Antibody mutations against a bacterial DUF433 domain-containing protein

Target sequence: MENINLKTLIERITLNADVCHGKPTIRNMRYPVDMILDLLASGMSFDEIKEDYPSIEDADILACLAFASRLTQVKTIQRLVV

Starting antibody Fv, with heavy (HC) and light (LC) chains each numbered sequentially: VH: EVQLVESGGGLIQPGGSLRLSCAASGLTKPILAMSWVRQAPGKGLEWVSVIYKQGNTNYADSVKGRFTISRDNSKNTLYLQMNSLRAEDTAVYYCARRRSLFRSWGQGTLVTVSS VL: DIQMTQSPSSLSASVGDRVTITCQASQDIYDQLNWYQQKPGKAPKLLIYDADRLHTGVPSRFSGSGSGTDFTFTISSLQPEDIATYYCQQAYVLPPTFGQGTRLEIK

The two are predicted to dock like this:
């Protein structure tokens, strides 16, 4: 595996008001980060995700995880109601 | 090229059971997620169920509790056990690769639920 | 569930015509929209994924566009072999859902 820099991964996450209503997305594409995280949570493997979404790369999936990790480091975490 | 062949369809009375099979051949890689998709005569397509590589599953609400998807990886075969069949289950049943992007489809097998 | 509504339900066109079919989602599905072709008695065949990307081996006269809730499928110059029913399908959330279909006929 090539050395993957976390800063380089996070750069794949874009916030553009004109894309997906300003939600975090991958590389200004219309793939919202929350969708990718939900696919992982459903138990899909990276390979299964890439089969259904052929434009997504491993680094994109890792970028979504890196972004979520950064979010858990905020001062205040509200309890998620499921 | 991956080929998918369904079998096991037929005529059954309401309340009955059938088991559909989907044999996969021409594989160069292990099959990952697999789905069943059905089409009532003269109607559109309706997703039924998916099974993932890890064995977890999802079902359409219309079949949950009555249908069970499974697979035998040693035979590269997907199954759909259909119990408590109803008239509205009448359809051609296709197996298809994947969950949300259906690249490869079988030819379908007809299930008719009628008195 | 996300409802997918296609327009028109059917249409007739001449060989060489530009054909346009629309698909509307009941909520934002971003670019997660696929198009399928189904000929009578046959299984569906994938044509377009991610709203605008052509599947391998699909002729370039087929194209797709749109994002969010409104999507368009176009055949730039209709051929006799394009007689079929066309379906859109959202790939954003479970269950994946299909439009009701558009039956295309040659005049």
């Amino acid at each position: 595996m090539e050395n993957i820099n976390l800063k380089t991964l996070i750069e794949r996450i874009t916030l553009n008001a004109d894309v997906c209503h300003g939600k975090p997305t991958i590389r200004n594409m219309r793939y919202p980060v929350d969708m990718i995280l939900d696919l992982l949570a459903s138990g899909m493997s990276f390979d299964e995700i890439k089969e259904d979404y052929p434009s997504i790369e491993d680094a994109d999936i890792l970028a979504c995880l890196a972004f979520a990790s950064r979010l858990t480091q905020v001062k205040t975490i509200q309890r998620l109601v499921v | 090229e991956v080929q998918l062949v369904e079998s096991g369809g037929g005529l059954i009375q309401p309340g009955g059971s059938l088991r559909l099979s989907c044999a996969a051949s021409g594989l160069t890689k292990p099959i990952l997620a697999m789905s069943w998709v059905r089409q009532a005569p003269g109607k559109g397509l309706e997703w039924v169920s998916v099974i993932y590589k890890q064995g977890n599953t999802n079902y359409a609400d219309s079949v949950k509790g009555r249908f069970t998807i499974s697979r035998d990886n040693s035979k590269n075969t997907l199954y759909l056990q259909m119990n408590s069949l109803r008239a509205e289950d009448t359809a051609v049943y296709y197996c298809a690769r994947r969950r949300s992007l259906f690249r490869s489809w079988g030819q379908g097998t007809l299930v008719t639920v009628s008195s | 569930d996300i409802q997918m509504t296609q327009s028109p339900s059917s249409l007739s066109a001449s060989v060489g015509d530009r054909v346009t079919i629309t698909c509307q989602a009941s909520q934002d599905i971003y670019d997660q929209l696929n198009w399928y072709q189904q000929k009578p008695g046959k299984a569906p065949k994938l044509l377009i994924y991610d709203a605008d990307r052509l599947h391998t081996g699909v002729p370039s006269r087929f194209s797709g566009s749109g994002s969010g809730t409104d999507f368009t499928f176009t055949i730039s110059s209709l051929q006799p072999e394009d007689i079929a029913t066309y379906y859109c399908q959202q790939a954003y959330v479970l269950p994946p859902t299909f439009g009701q279909g558009t039956r295309l006929e040659i005049k």

All structures and binding effects here are computed estimates that only experiments could confirm.

1. What does N to Y at HC position 58 do? In the starting design, this CDR-H2 asparagine has no steady target contact. Prediction: the mutation is advantageous and joins the parent sequence, the best design so far. The tyrosine hydrogen-bonds to the backbone of target S42, probably thanks to its longer reach. HC N56 gives up its own bond there, while HC Y52 shifts from target E48 onto S42 and G43.

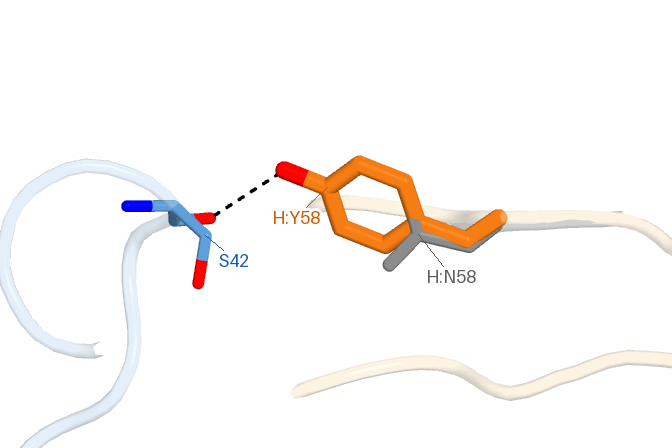
HC N to Y at position 58 near target S42, with the old side chain gray, the new one orange and target residues blue. These views use one predicted model apiece and draw its polar contacts as dashes; the description keeps to bonds found in a majority of the models.

2. What follows from L to S at HC position 32, Y to G at HC position 52 and Y to W at LC position 49? HC L32 rests on target D47, E48 and E51, HC Y52 on S42, G43 and M44, and LC Y49 on P54. Prediction: the set is severely damaging. No reliable complex emerges. Shrinking two packing side chains may be responsible, but the three effects cannot be separated.

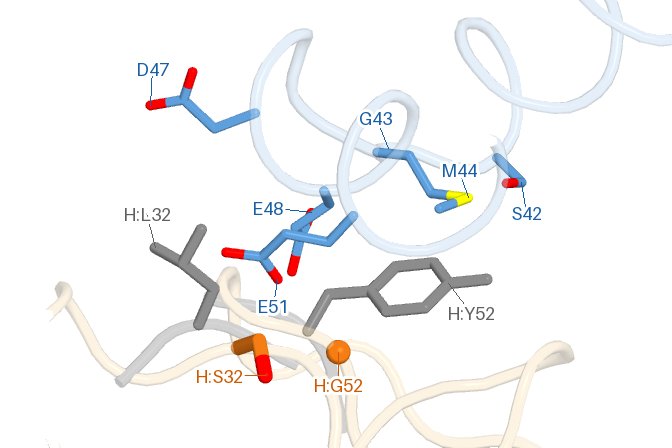
HC Y to G at position 52 and L to S at position 32, with target S42, G43, M44, D47, E48 and E51.

3. How does the design respond to K to E at HC position 53 with R to K at HC position 103? HC K53 bonds through its backbone to target E48, and HC R103 grazes P54. Prediction: the pair is tolerated, leaving the parent unchanged. The glutamate keeps the backbone bond and adds a hydrogen bond to target S45, perhaps offsetting repulsion from E48. The new lysine has no steady contact.

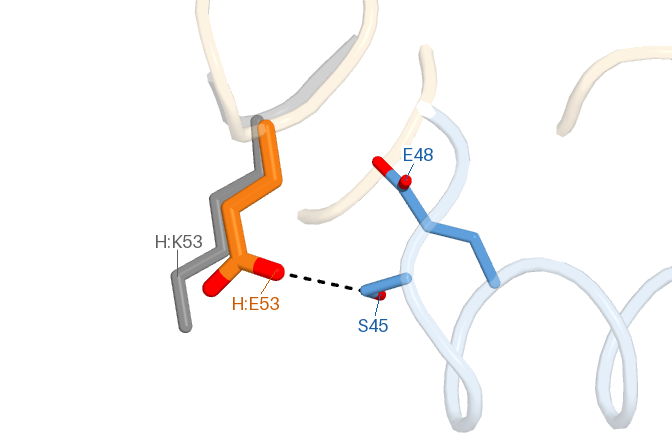
HC K to E at position 53, with target S45 and E48.

4. What about R to N at LC position 53? This CDR-L2 arginine hydrogen-bonds to target S55. Prediction: the change is tolerated but brings no gain, so it is not kept. Both this position and LC D50 lose their bonds to target S55, suggesting that those bonds contribute little.

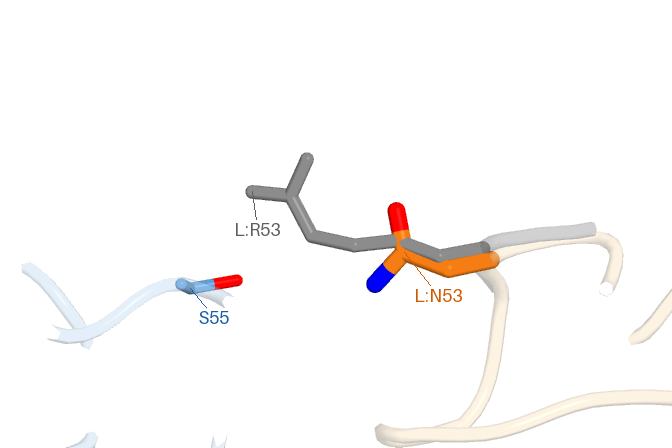
LC R to N at position 53, with target S55.

5. What happens with R to N at HC position 99? This CDR-H3 arginine lies against target M44, hydrogen-bonds to Y53, and holds D52 by a salt bridge and a backbone bond. Prediction: this single mutation is severely damaging. The binder cannot be placed with confidence, probably because asparagine lacks the length and charge to engage all three partners.

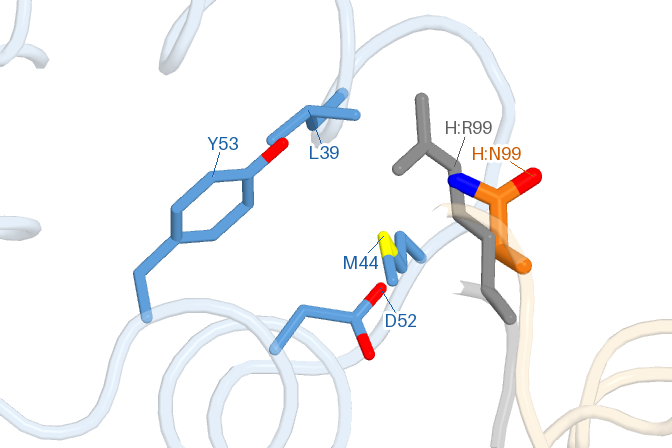
HC R to N at position 99, with target L39, M44, D52 and Y53.

6. How do L to R at HC position 32 and D to I at LC position 50 fare? HC L32 contacts target D47, E48 and E51, while LC D50 hydrogen-bonds to Y31 and S55. Prediction: together they are highly damaging. No trustworthy binding arrangement appears. Arginine might seem suited to acidic neighbors, but any benefit could be hidden by its bulk or by isoleucine's inability to form side-chain hydrogen bonds.

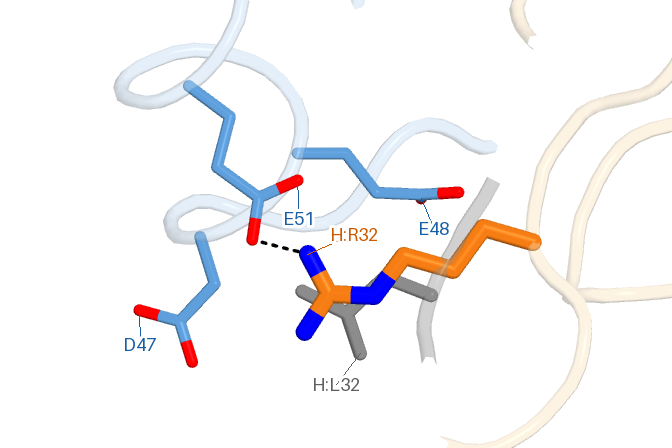
HC L to R at position 32, with target D47, E48 and E51.

7. What does D to T at LC position 50 do? The parent's aspartate again starts with bonds to target Y31 and S55. Prediction: the mutation is damaging. Threonine only leans on target Y31, and several LC contacts with target R30 disappear. Since the S55 bond looked dispensable in round 4, the Y31 bond or the negative charge probably matters more.

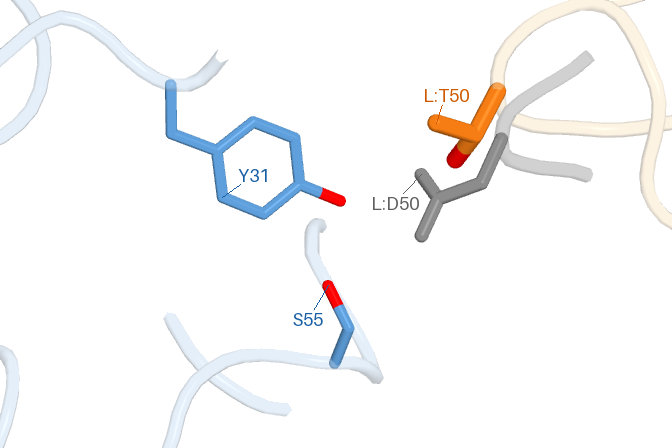
LC D to T at position 50, with target Y31 and S55.

8. What comes of three HC mutations, L to I at position 32, Y to E at position 52 and Y to A at position 58? The leucine covers target D47, E48 and E51, HC Y52 covers S42 to M44, and HC Y58 bonds to the S42 backbone. Prediction: severe damage results, with no dependable model of the complex. Losing both tyrosines and adding negative charge near an acidic helix are plausible causes, though neither is isolated.

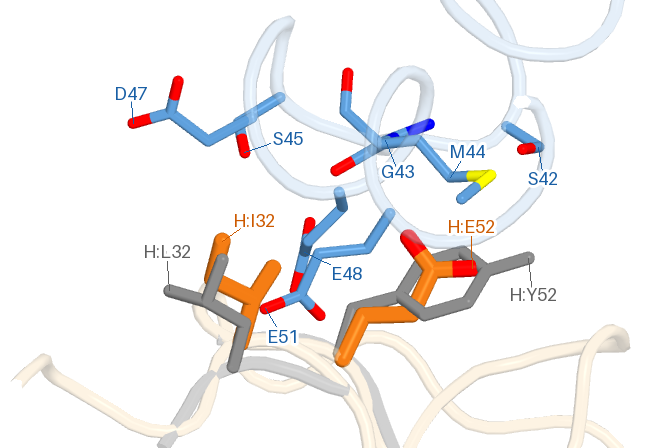
HC L to I at position 32 and Y to E at position 52, laid onto the parent's pose, with target S42 to S45, D47, E48 and E51.

9. How do R to V at HC position 97 and Y to W at LC position 30 play out? HC R97 forms a salt bridge with target E51. LC Y30 touches target C20, R30 and P32 and hydrogen-bonds to K23. Prediction: the combination is strongly damaging, and the binder's placement becomes uncertain. Valine cannot form the salt bridge and tryptophan may fit poorly, so either could be responsible.

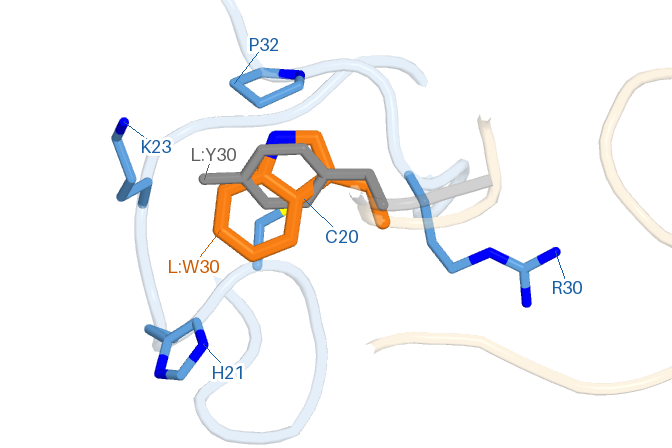
LC Y to W at position 30, with target C20, H21, K23, R30 and P32.

10. What if the HC takes Y to R at position 58, R to G at position 99 and L to R at position 101? HC Y58 bonds to target S42, HC R99 engages M44, D52 and Y53, and HC L101 bonds through its backbone to D52 while contacting D52 and P54. Prediction: this trio is severely damaging. No convincing complex forms. Given round 5, losing HC R99 could be enough, and the new arginines do not compensate.

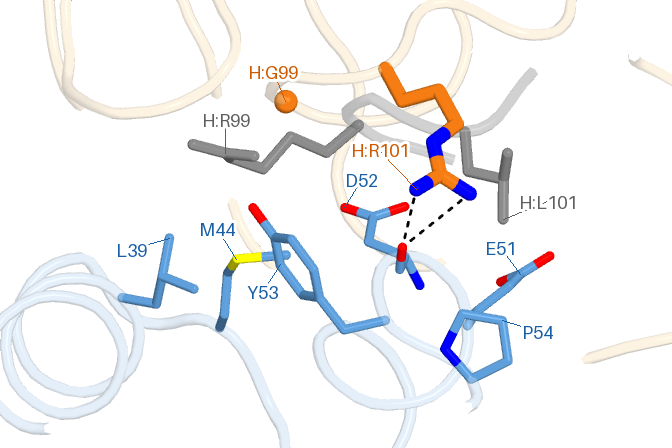
HC L to R at position 101 and R to G at position 99, with target L39, M44 and E51 to P54.

11. What is the effect of Y to D at HC position 52 with Y to L at LC position 30? The HC tyrosine lies on target S42 to M44, and the LC tyrosine meets C20, K23, R30 and P32. Prediction: the pair is highly damaging, leaving no credible bound arrangement. Removing a ring from each side of the interface may cost too much packing, though their shares are unknown.

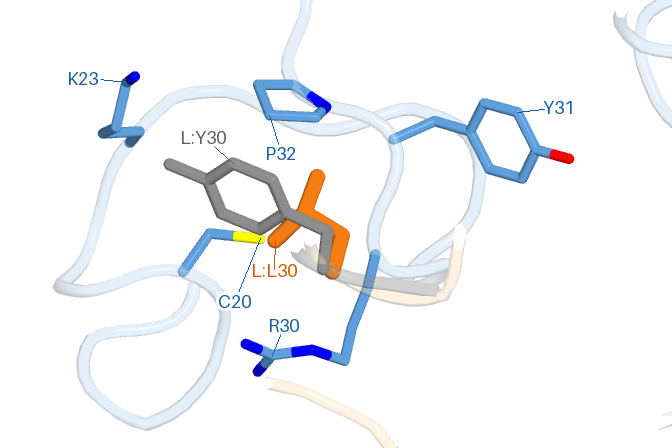
LC Y to L at position 30, laid onto the parent's pose, with target C20, K23, R30, Y31 and P32.

12. What do A to S at LC position 91 and Y to R at LC position 92 bring? In CDR-L3, the alanine's backbone bonds to target Y53 and the tyrosine sits against M35. Prediction: the pair is damaging. Serine keeps the backbone bond. Arginine still touches target M35 and forms a salt bridge with D34, but approaches the positive K23. Repulsion or the missing ring may outweigh the bridge, though serine could also contribute.

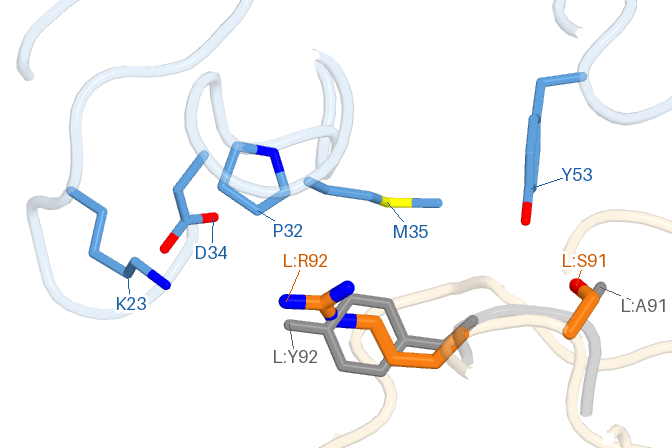
LC Y to R at position 92 and A to S at position 91, with target K23, P32, D34, M35 and Y53.

13. How does Y to H at HC position 52 compare? The tyrosine spans target S42, G43 and M44. Prediction: the swap is severely damaging. Histidine contacts target M44 and E48 instead. HC R99 gains a bond to target S42 but loses hydrogen bonds to D52 and Y53, and HC L101 loses its bond to D52. The larger tyrosine may help seat CDR-H3, consistent with the poor predictions for every variant replacing it.

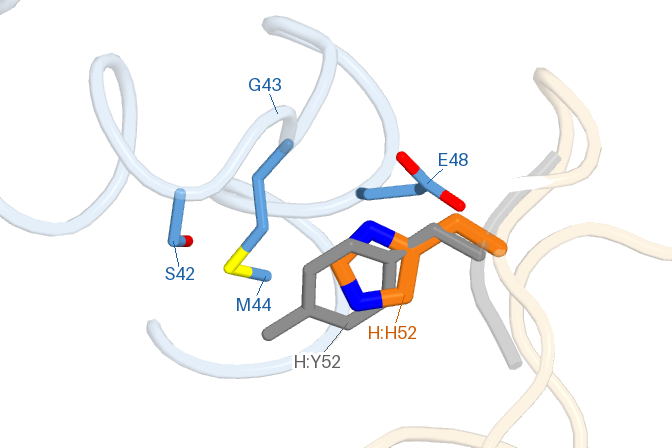
HC Y to H at position 52, with target S42, G43, M44 and E48.

14. What results from S to A at HC position 100 and D to G at LC position 31? HC S100 bonds through its backbone to target D52, while LC D31 packs against R30 and forms a salt bridge with it. Prediction: the pair is advantageous, and both enter the parent sequence. Alanine keeps the backbone bond and adds packing on target D52, while glycine only brushes R30. LC D28 also loses its bridge to target R30. Closer CDR-H3 packing or glycine's flexibility might explain the gain.

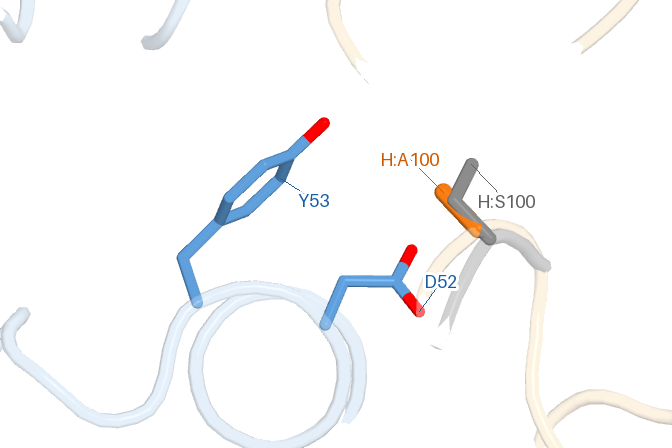
HC S to A at position 100, with target D52 and Y53.

15. What about A to N at HC position 33 with R to N at LC position 53? HC A33 touches target E48 and bonds to it through the backbone, and LC R53 bonds to S55. Prediction: these are damaging together. HC N33 adds a hydrogen bond to target D52, but HC R99 loses its salt bridge there. LC N53 scarcely reaches target S55. The LC mutation was tolerated in an earlier parent, so competition for target D52 is the likelier cause.

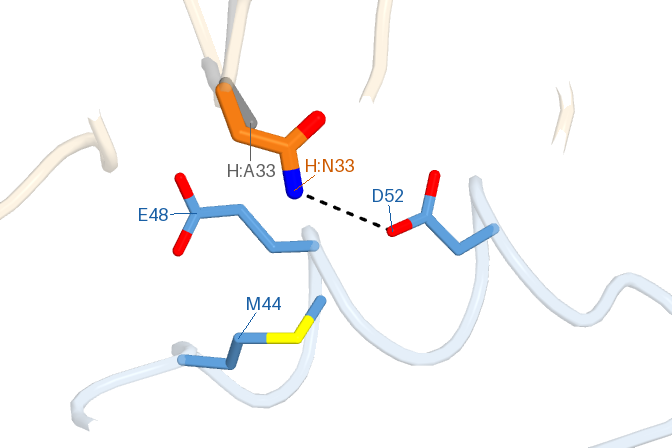
HC A to N at position 33, with target M44, E48 and D52.

16. What does R to A at HC position 98 do? In the current parent, this arginine only skims target E51 and D52. Prediction: the mutation is tolerated, and the parent stays as it is. Alanine packs against target E51, while HC A100 loses its packing on D52. This positive charge appears dispensable despite its acidic neighbors.

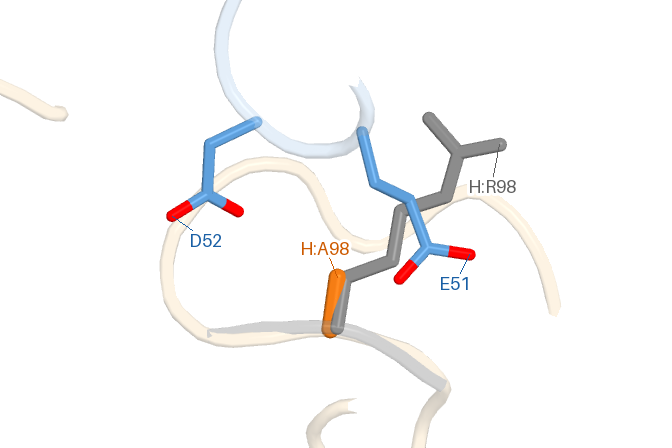
HC R to A at position 98, with target E51 and D52.

17. What happens when R to A at HC position 98 accompanies D to S at LC position 28 and Q to M at LC position 32? HC R98 skims target E51 and D52, and LC D28 hydrogen-bonds to H21. LC Q32 bonds to the backbone of target R30 and contacts Y31 and M35. Prediction: the set is advantageous, and all three join the parent sequence. Alanine touches target E51, serine has no steady partner, and methionine nestles against Y31, M35 and Y53. That largely nonpolar patch plausibly suits methionine, although the two LC mutations are not tested separately.

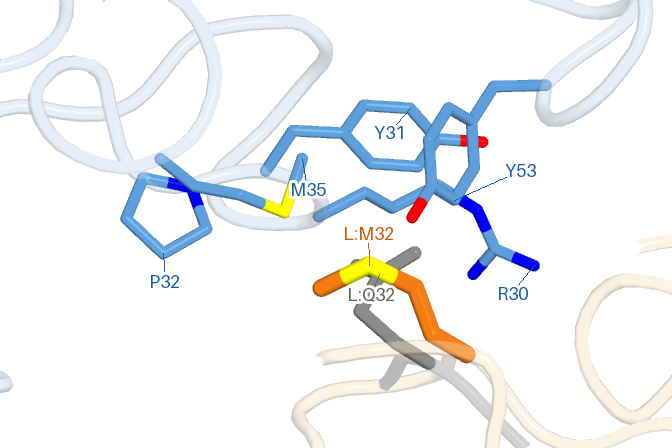
LC Q to M at position 32, with target R30, Y31, P32, M35 and Y53.

18. How do A to K at HC position 100 and L to Y at HC position 101 fare? Both parent residues touch target D52 and bond to it through their backbones, and the leucine also contacts P54. Prediction: the pair is severely damaging. Lysine hydrogen-bonds to target Y53 and tyrosine rests on E51, D52 and P54, but both backbone bonds vanish, as do the contacts of HC A33 with target E48. The extra bulk probably displaces the loop.

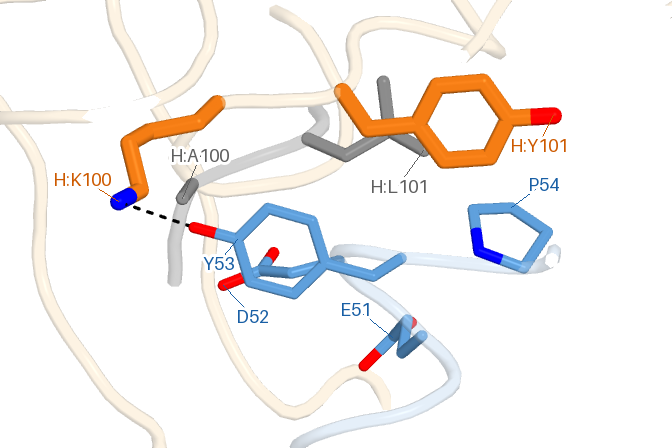
HC L to Y at position 101 and A to K at position 100, with target E51, D52, Y53 and P54.

The best design is the parent from round 17, carrying HC Y58, A98 and A100 and LC S28, G31 and M32. It is predicted to be far better than the start, with moderate confidence in its interface.

Final sequence: VH: EVQLVESGGGLIQPGGSLRLSCAASGLTKPILAMSWVRQAPGKGLEWVSVIYKQGNTYYADSVKGRFTISRDNSKNTLYLQMNSLRAEDTAVYYCARARALFRSWGQGTLVTVSS VL: DIQMTQSPSSLSASVGDRVTITCQASQSIYGMLNWYQQKPGKAPKLLIYDADRLHTGVPSRFSGSGSGTDFTFTISSLQPEDIATYYCQQAYVLPPTFGQGTRLEIK

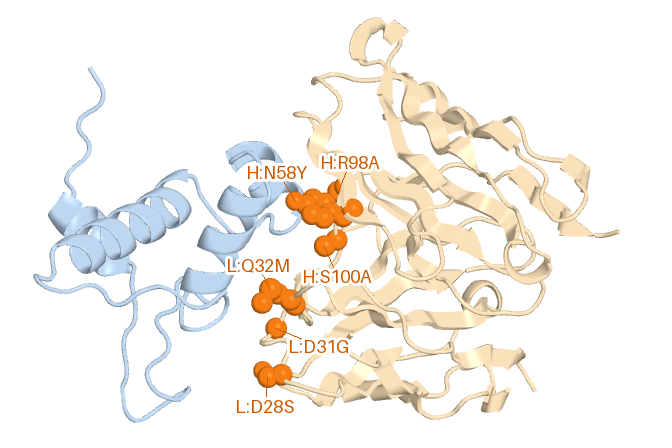
The final complex, with the target pale blue, the binder pale orange and side chains that differ from the start as orange spheres.

What does this target want? The predictions favor a CDR-H3 anchored on target D52, with arginine at HC position 99, a small residue at 100 and leucine at 101 preserving the backbone bonds. They favor tyrosines at HC positions 52 and 58 for target S42 to M44, and aspartate at LC position 50 for target Y31. Evidence from combined mutations also supports methionine at LC position 32 against target Y31, M35 and Y53, and keeping HC L32, A33 and R97 and LC Y30 and Y92.

HC positions 53, 98 and 103 and LC position 53 appear more forgiving. The predictions argue against replacing HC Y52 or R99, crowding the tip of CDR-H3, or adding polar contacts at the expense of the existing hold on target D52.